The target is an RND transporter protein from Pseudomonadaceae, or possibly one domain of it. The site addressed by this antibody Fv combines short helices, strands and loops, and mixes acidic side chains with small nonpolar ones. Nothing here has been measured: structures and outcomes alike are computed predictions.

Target sequence: MKKPLLIAALAALFSLPLQAADPAPLSQGEVRKVDAAAQKITLRHGPIASIGMPPMTMVFEVEPGSLLEGVEAGDKVRFQARQEGNRYIVTELQVVEQ

Starting Fv: VH: EVQLVQSGAEVKKPGSSVKVSCKASGYTFRNNYISWVRQAPGQGLEWMGEIRVSSGKTYYAQKFQGRVTITADESTSTAYMELSSLRSEDTAVYYCARRHITENPEAYWGQGTLVTVSS VL: NFMLTQPHSVSESPGKTVTISCTRSSGKIDNHSVQWYQQRPGSAPTTVIYRSSYRASGVPDRFSGSIDSSSNSASLTISGLKTEDEADYYCQSKDLVTKVRVFGGGTKLTVL

In silico complex, binder last:
Amino acid sequence: MKKPLLIAALAALFSLPLQAADPAPLSQGEVRKVDAAAQKITLRHGPIASIGMPPMTMVFEVEPGSLLEGVEAGDKVRFQARQEGNRYIVTELQVVEQ
Amino acid sequence: EVQLVQSGAEVKKPGSSVKVSCKASGYTFRNNYISWVRQAPGQGLEWMGEIRVSSGKTYYAQKFQGRVTITADESTSTAYMELSSLRSEDTAVYYCARRHITENPEAYWGQGTLVTVSS
Amino acid sequence: NFMLTQPHSVSESPGKTVTISCTRSSGKIDNHSVQWYQQRPGSAPTTVIYRSSYRASGVPDRFSGSIDSSSNSASLTISGLKTEDEADYYCQSKDLVTKVRVFGGGTKLTVL
């Protein structure tokens, strides 16, 4: 009794390790206004590659609001933002040394 | 290593003023907040106020508003706290503490300065 | 302004776990950072926890901080208690609108 040889070519189907994403480059900006009560910040910013945004001045929500601790108008900052629908949210924020 | 070194102990009479210094070393002074906290004998910590060195902006606890003045001198990397119209209840250890604006996660503390107000 | 309320004292045996509470009287504690400081007798305070849950440099991982939104409180939890943990512990929070900071009354931790 003859059985066909079911040698599936499983070669090269080993899963590659999931590569950690390179850290997203932080965007740059200048703080125009801090509204801690509303958890918002107004930034005059350079390009934001992660959301395809050109340089402009706009208002962002901040999550968590504690990122605003120690941030004042006139500060230069590096930051990350994401977009959820019509909401623009700062998720990382760091004051740059002068 | 980062260090905050405060001026020495003082004995003051009621109605006078005291000015305590806090010299920072091992770091860029202008990129810091300097806070002042006091502790009366056997009591807890009491925040008095702070200064953002780069802007000179100050914030004071309401209890001390009008009696406390916090300043910073970038040329000597030194912060000062002046408390006026001293009373016996102002007898305390006065601490300065530093928080870096970029590294906002930590405060470093000076060794404390005992101010005794007695007649 | 607001107040931060801590128990006056807590005690527990070596090797056990203790939790020190810090309740904010007004405004949501979630919207403001909370710091925890340790002060041993005769010494200046040192930072243990900042931004509510991050350990300061050199602090053992048996120290942890957390927030409970429902009780409007922060907690410092110390597991594996050691006799060197005997100290006063202070919470502090900043009002990010007014920039005022407030300390809790402090908690004396005794390790029996």

Antibody residues carry the prefix H: or L: for the heavy or light chain and are numbered sequentially along each chain. Residues without a prefix belong to the target.

At the start, H:Tyr33 and H:Arg52 hydrogen-bond to the backbone of Gly70, and the arginine forms salt bridges with Glu72 and Asp75. H:Asn31 and H:His100 meet Glu97, while H:Ile101 rests on Val95. In the light chain, L:Ser33 and L:Leu96 contact Glu69, and L:Val97 covers Ala36 and Ala37. Each design is made from, and compared with, the best so far, called the baseline.

The first mutation, L:D30E in CDR-L1, leaves predicted affinity about the same. Neither aspartate nor the longer glutamate makes a lasting contact with the target, so the extra reach appears to go unused. The starting Fv remains the baseline.

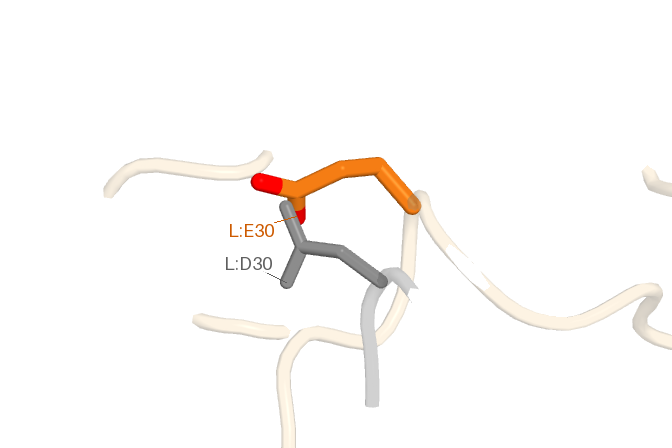
L:D30E, with the old side chain gray and the new one orange; target residues, blue in other close-ups, are too distant to be drawn. Dashes in these pictures mark polar contacts in a single prediction; the description keeps to bonds found in a majority of the models.

With L:R101Y in CDR-L3, predicted affinity is again essentially unchanged. The arginine has no steady partner at this stage, whereas tyrosine hydrogen-bonds to Glu69. A new hydrogen bond need not be a net gain, since both groups must give up bonds to water to make it. Arginine stays.

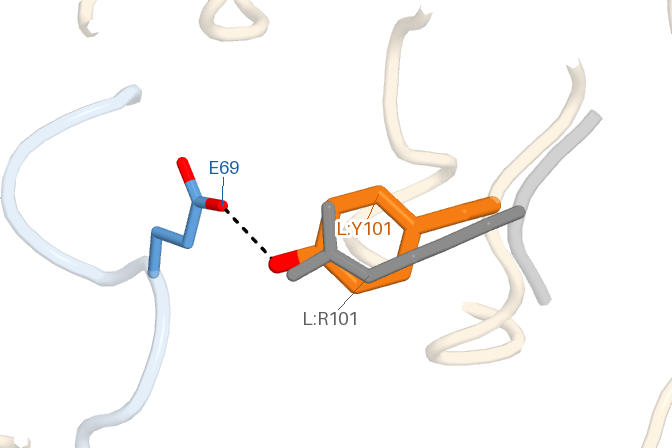
L:R101Y beside target Glu69.

L:S33V in CDR-L1 gives higher predicted affinity. The serine hydrogen bond to Glu69 is replaced by valine packing against both Ser66 and Glu69, and L:Arg51 of CDR-L2 gains a salt bridge to Glu69. Glutamate has a nonpolar stem as well as a charged tip, and valine may suit this spot by covering the stem while leaving the tip to other partners. This design becomes the baseline.

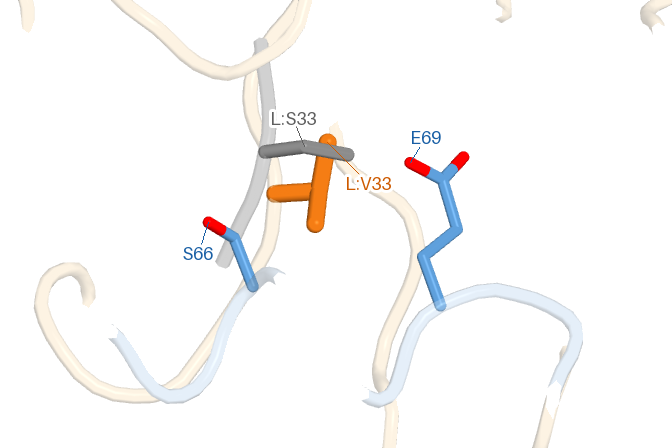
L:S33V with target Ser66 and Glu69.

For L:L96D/L:V97L in CDR-L3, predicted affinity is much lower. In the baseline, leucine lies against Glu69 and valine against Ala36 and Ala37; the variant cannot be placed reliably on the target. Aspartate would plausibly repel Glu69, and the larger leucine might crowd the alanines, but this design cannot separate the two effects. Neither mutation is kept.

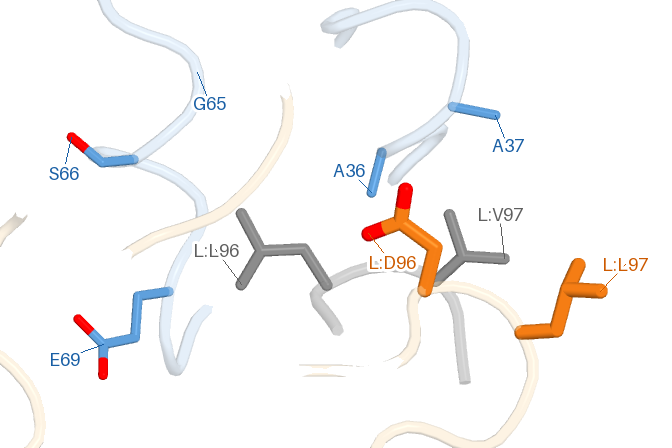
L:L96D/L:V97L laid onto the baseline pose, with target Ala36, Ala37, Gly65, Ser66 and Glu69.

L:K94V, in the same loop, makes little difference to predicted affinity. Lysine and valine both only graze Glu69, so the positive charge seems to contribute little from here. Elsewhere, a salt bridge from H:Lys57 to Glu72 and the packing of H:Ile101 against Val95 disappear without evident cost. The baseline stands.

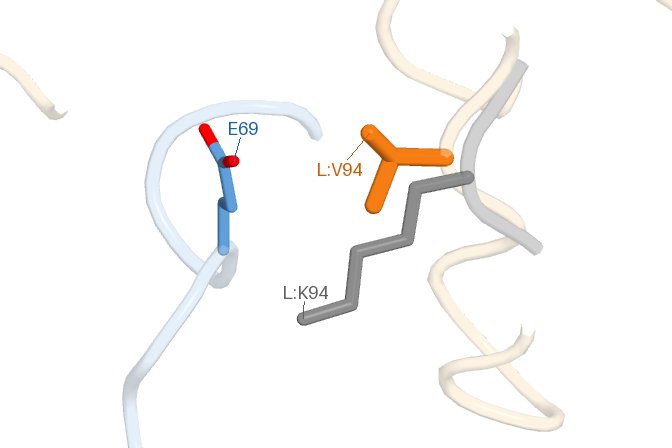
L:K94V near target Glu69.

Predicted affinity is far lower with L:L96W. Where leucine fits against Glu69, tryptophan leaves the complex without a dependable modelled arrangement. Both side chains are hydrophobic, which suggests that size and shape matter here and that the rigid indole is too bulky. Leucine is retained.

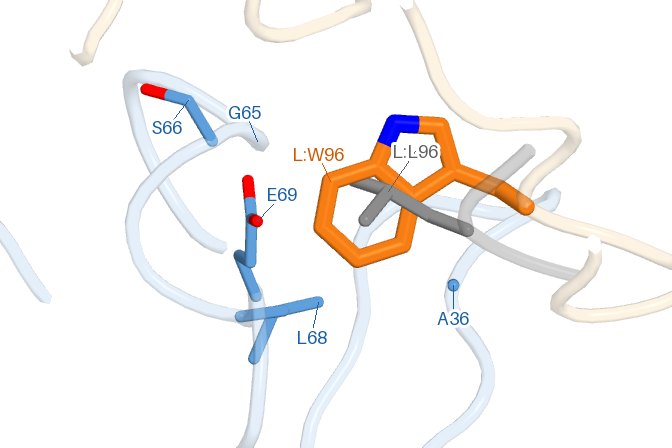
L:L96W among target Ala36, Gly65, Ser66, Leu68 and Glu69.

H:I101L in CDR-H3 holds predicted affinity roughly level. Isoleucine packs against Val95, while its isomer only brushes Val95 and Gly70. This nonpolar contact apparently tolerates some loosening, but the mutation offers no advantage and is not carried forward.

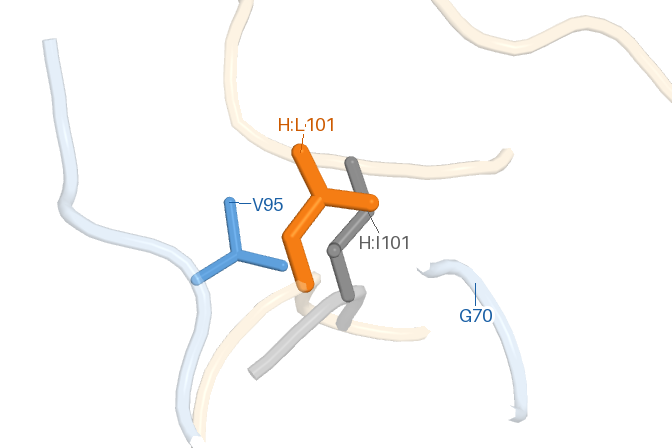
H:I101L with target Gly70 and Val95.

After H:N31S in CDR-H1, predicted affinity is comparable to the baseline. Serine keeps the packing that asparagine makes against Glu97 and adds a hydrogen bond to it. Either small polar residue seems adequate beside this glutamate, and asparagine remains.

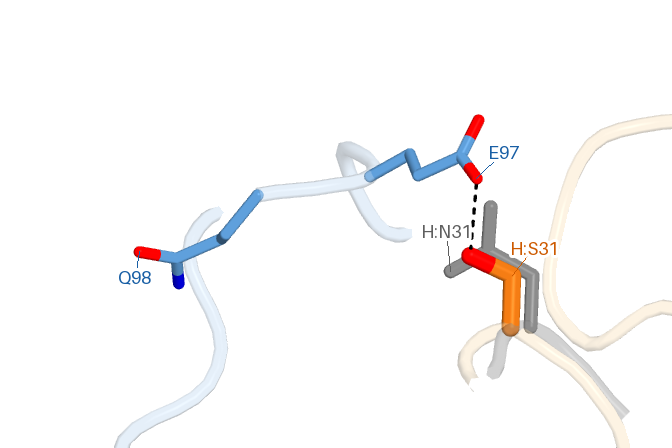
H:N31S beside target Glu97 and Gln98.

The pair H:S55H/H:T102V lowers predicted affinity. In CDR-H2, serine skims Glu72, and histidine extends that marginal contact to Ala73 and Asp75 without engaging them firmly. In CDR-H3, threonine sits against Val95, which the similarly shaped valine scarcely reaches. Looser packing there could explain the loss, although the bulkier histidine may also contribute. Both mutations are set aside.

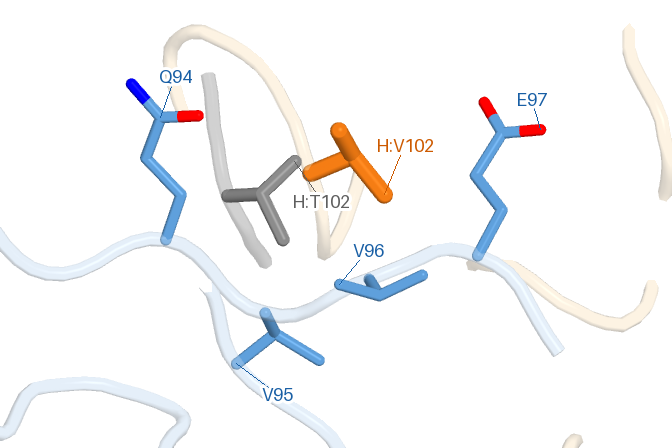
H:T102V with target Gln94, Val95, Val96 and Glu97.

Predicted affinity is higher for H:N104R/L:S52N, in CDR-H3 and CDR-L2. Neither position holds a steady contact before or after, so direct contacts do not explain the gain. Added positive charge might complement the acidic site from a distance, or the loops might settle differently, but neither mutation can be credited alone. Both enter the baseline.

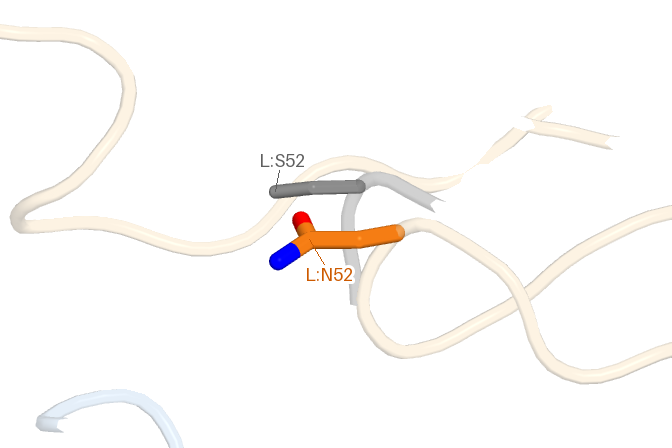
L:S52N, with no target residue near enough to be drawn.

H:H100S in CDR-H3 also yields higher predicted affinity. Although the histidine contacts Glu97 in the starting Fv, it no longer does so consistently in this baseline, and serine has no regular partner either. The cause may be indirect, perhaps more room for the loop around a smaller side chain. The mutation is carried forward.

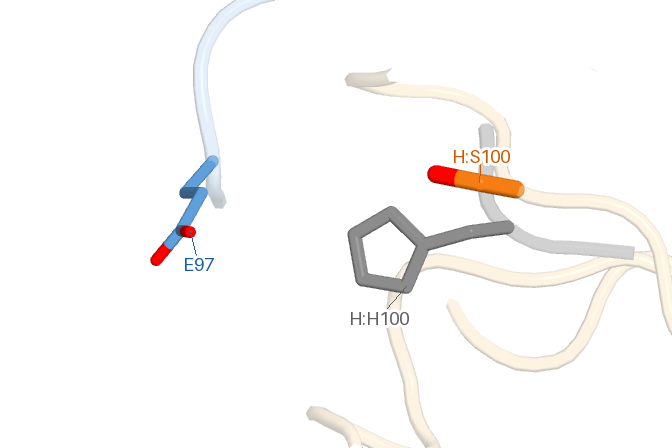
H:H100S and target Glu97.

With H:Y59S/H:P105N, predicted affinity is lower. The CDR-H2 tyrosine hydrogen-bonds to Glu72, and the much shorter serine loses that contact. Proline and asparagine in CDR-H3 both lie at the fringe of Glu69. H:Arg99 gains a salt bridge to Glu69, but the backbone of L:Asp30 loses its hydrogen bond to Gln39, and L:Arg51 loses those to the backbone of Ser66 and Glu69. The missing tyrosine, a loop loosened by removing proline, or both could be responsible. The baseline is unchanged.

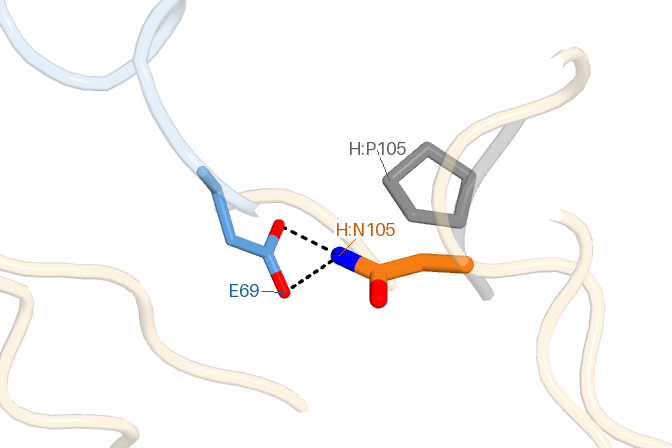
H:P105N near target Glu69.

L:D30Y/L:R51D makes predicted affinity much lower. L:Arg51 lies along Glu69, pairs with its charge and hydrogen-bonds to the backbone of Ser66 and Glu69. Aspartate instead puts a negative charge next to that glutamate. Tyrosine at L:30 loses the backbone hydrogen bond to Gln39, and H:Asn31 comes away from Glu97. Charge repulsion is a likely cause, though the tyrosine is not tested alone. The pair is dropped.

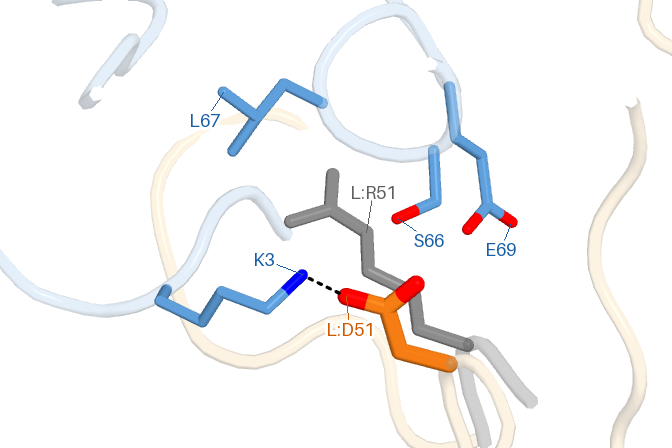
L:R51D with target Lys3, Ser66, Leu67 and Glu69.

Far lower predicted affinity also follows L:L96N. Asparagine still lies against Glu69 and adds a hydrogen bond to the backbone of Gly65, while H:Arg99 gains a salt bridge to Glu69. However, the bond from L:Asp30 to Gln39 is lost, as are those from L:Arg51 to the target backbone. Asparagine is close to leucine in size, so this result and that for tryptophan together suggest a need for both nonpolar character and moderate bulk. Leucine stays.

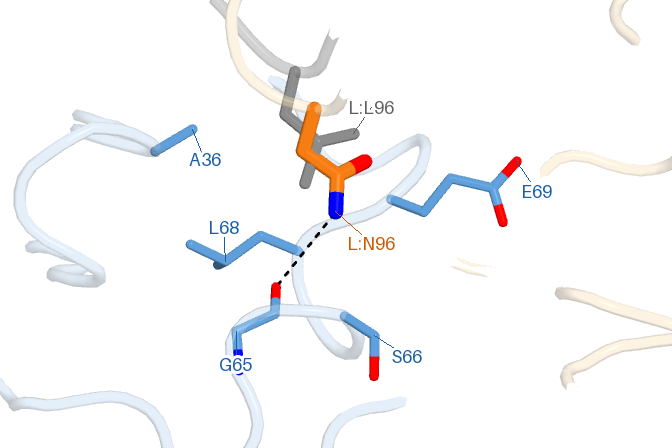
L:L96N among target Ala36, Gly65, Ser66, Leu68 and Glu69.

L:D30G has no appreciable effect on predicted affinity. Aspartate bonds to Gln39 through its backbone, and glycine keeps only a glancing contact. Neither that bond nor the acidic side chain seems essential, so losing the bond is unlikely to explain the preceding declines by itself. The baseline keeps aspartate.

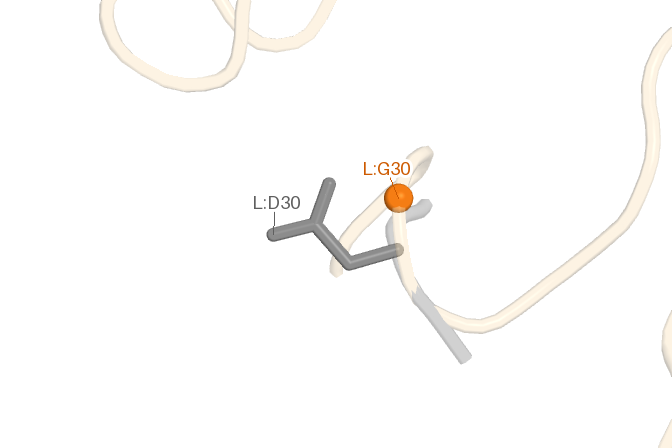
L:D30G, with no target residue close enough to be shown.

For L:N31H/L:R51A, predicted affinity stays about where it is. Histidine preserves the hydrogen bond that asparagine makes to Gln39 and also packs against it. Alanine gives up the arginine's salt bridge and hydrogen bonds, hardly touching Glu69, and the bond from L:Asp30 to Gln39 goes too. Either histidine compensates, or the arginine matters less than its contacts imply. Comparison with L:D30Y/L:R51D suggests that a neutral residue at L:51 is easier to accommodate than an acidic one, although the accompanying mutations differ. This design is not adopted.

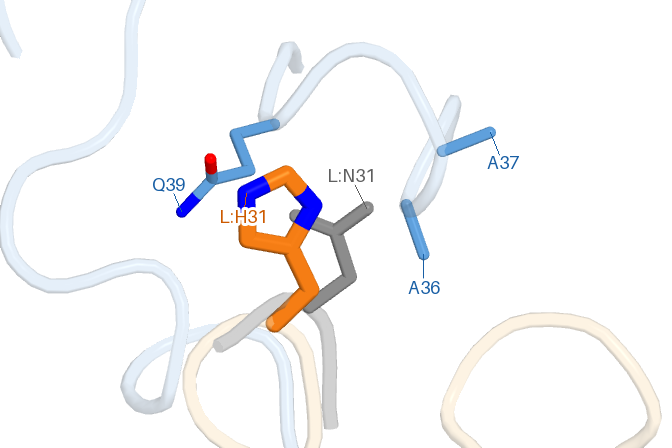
L:N31H with target Ala36, Ala37 and Gln39.

The best design overall carries L:S33V/L:S52N/H:H100S/H:N104R. Its predicted affinity is much higher than that of the starting Fv, and its interface is modelled with moderate confidence.

Final Fv: VH: EVQLVQSGAEVKKPGSSVKVSCKASGYTFRNNYISWVRQAPGQGLEWMGEIRVSSGKTYYAQKFQGRVTITADESTSTAYMELSSLRSEDTAVYYCARRSITERPEAYWGQGTLVTVSS VL: NFMLTQPHSVSESPGKTVTISCTRSSGKIDNHVVQWYQQRPGSAPTTVIYRNSYRASGVPDRFSGSIDSSSNSASLTISGLKTEDEADYYCQSKDLVTKVRVFGGGTKLTVL

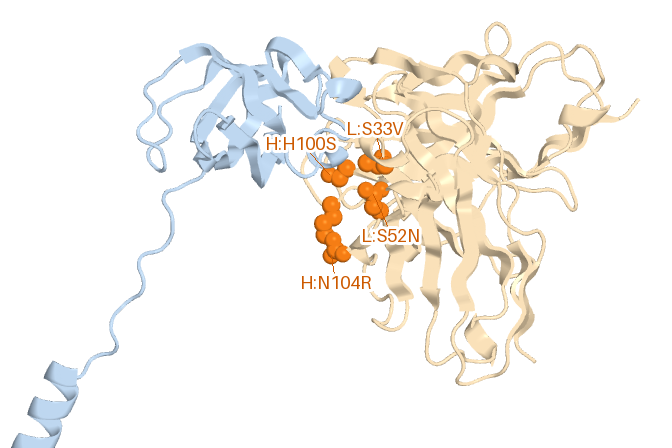
The final complex, with the target pale blue, the antibody pale orange and the side chains that differ from the start as orange spheres.

The predictions favor a binder that surrounds Glu69 with well-fitted nonpolar side chains: valine at L:33 and, above all, leucine at L:96, with neighboring L:Val97 over Ala36 and Ala37. L:Arg51 and L:Arg101 supply countercharges to Glu69 in the final model, though each is replaced in a design of similar predicted affinity. On the heavy chain, H:Arg52 pairs with Glu72 and Asp75, H:Tyr33 and H:Tyr59 hydrogen-bond to Glu72, and H:Ile101 and H:Thr102 cover Val95. The case for H:Arg52 and H:Tyr33 rests on contacts alone, and H:Tyr59 and H:Thr102 are tested only in paired mutations.

Outside the direct contacts, the predictions prefer serine to histidine at H:100 and favor H:Arg104 together with L:Asn52. They tolerate the single substitutions tried at L:30, L:94, H:31 and H:101. They argue against a polar or very bulky residue at L:96, against acidic side chains facing Glu69, and against assuming that an extra hydrogen bond will raise predicted affinity.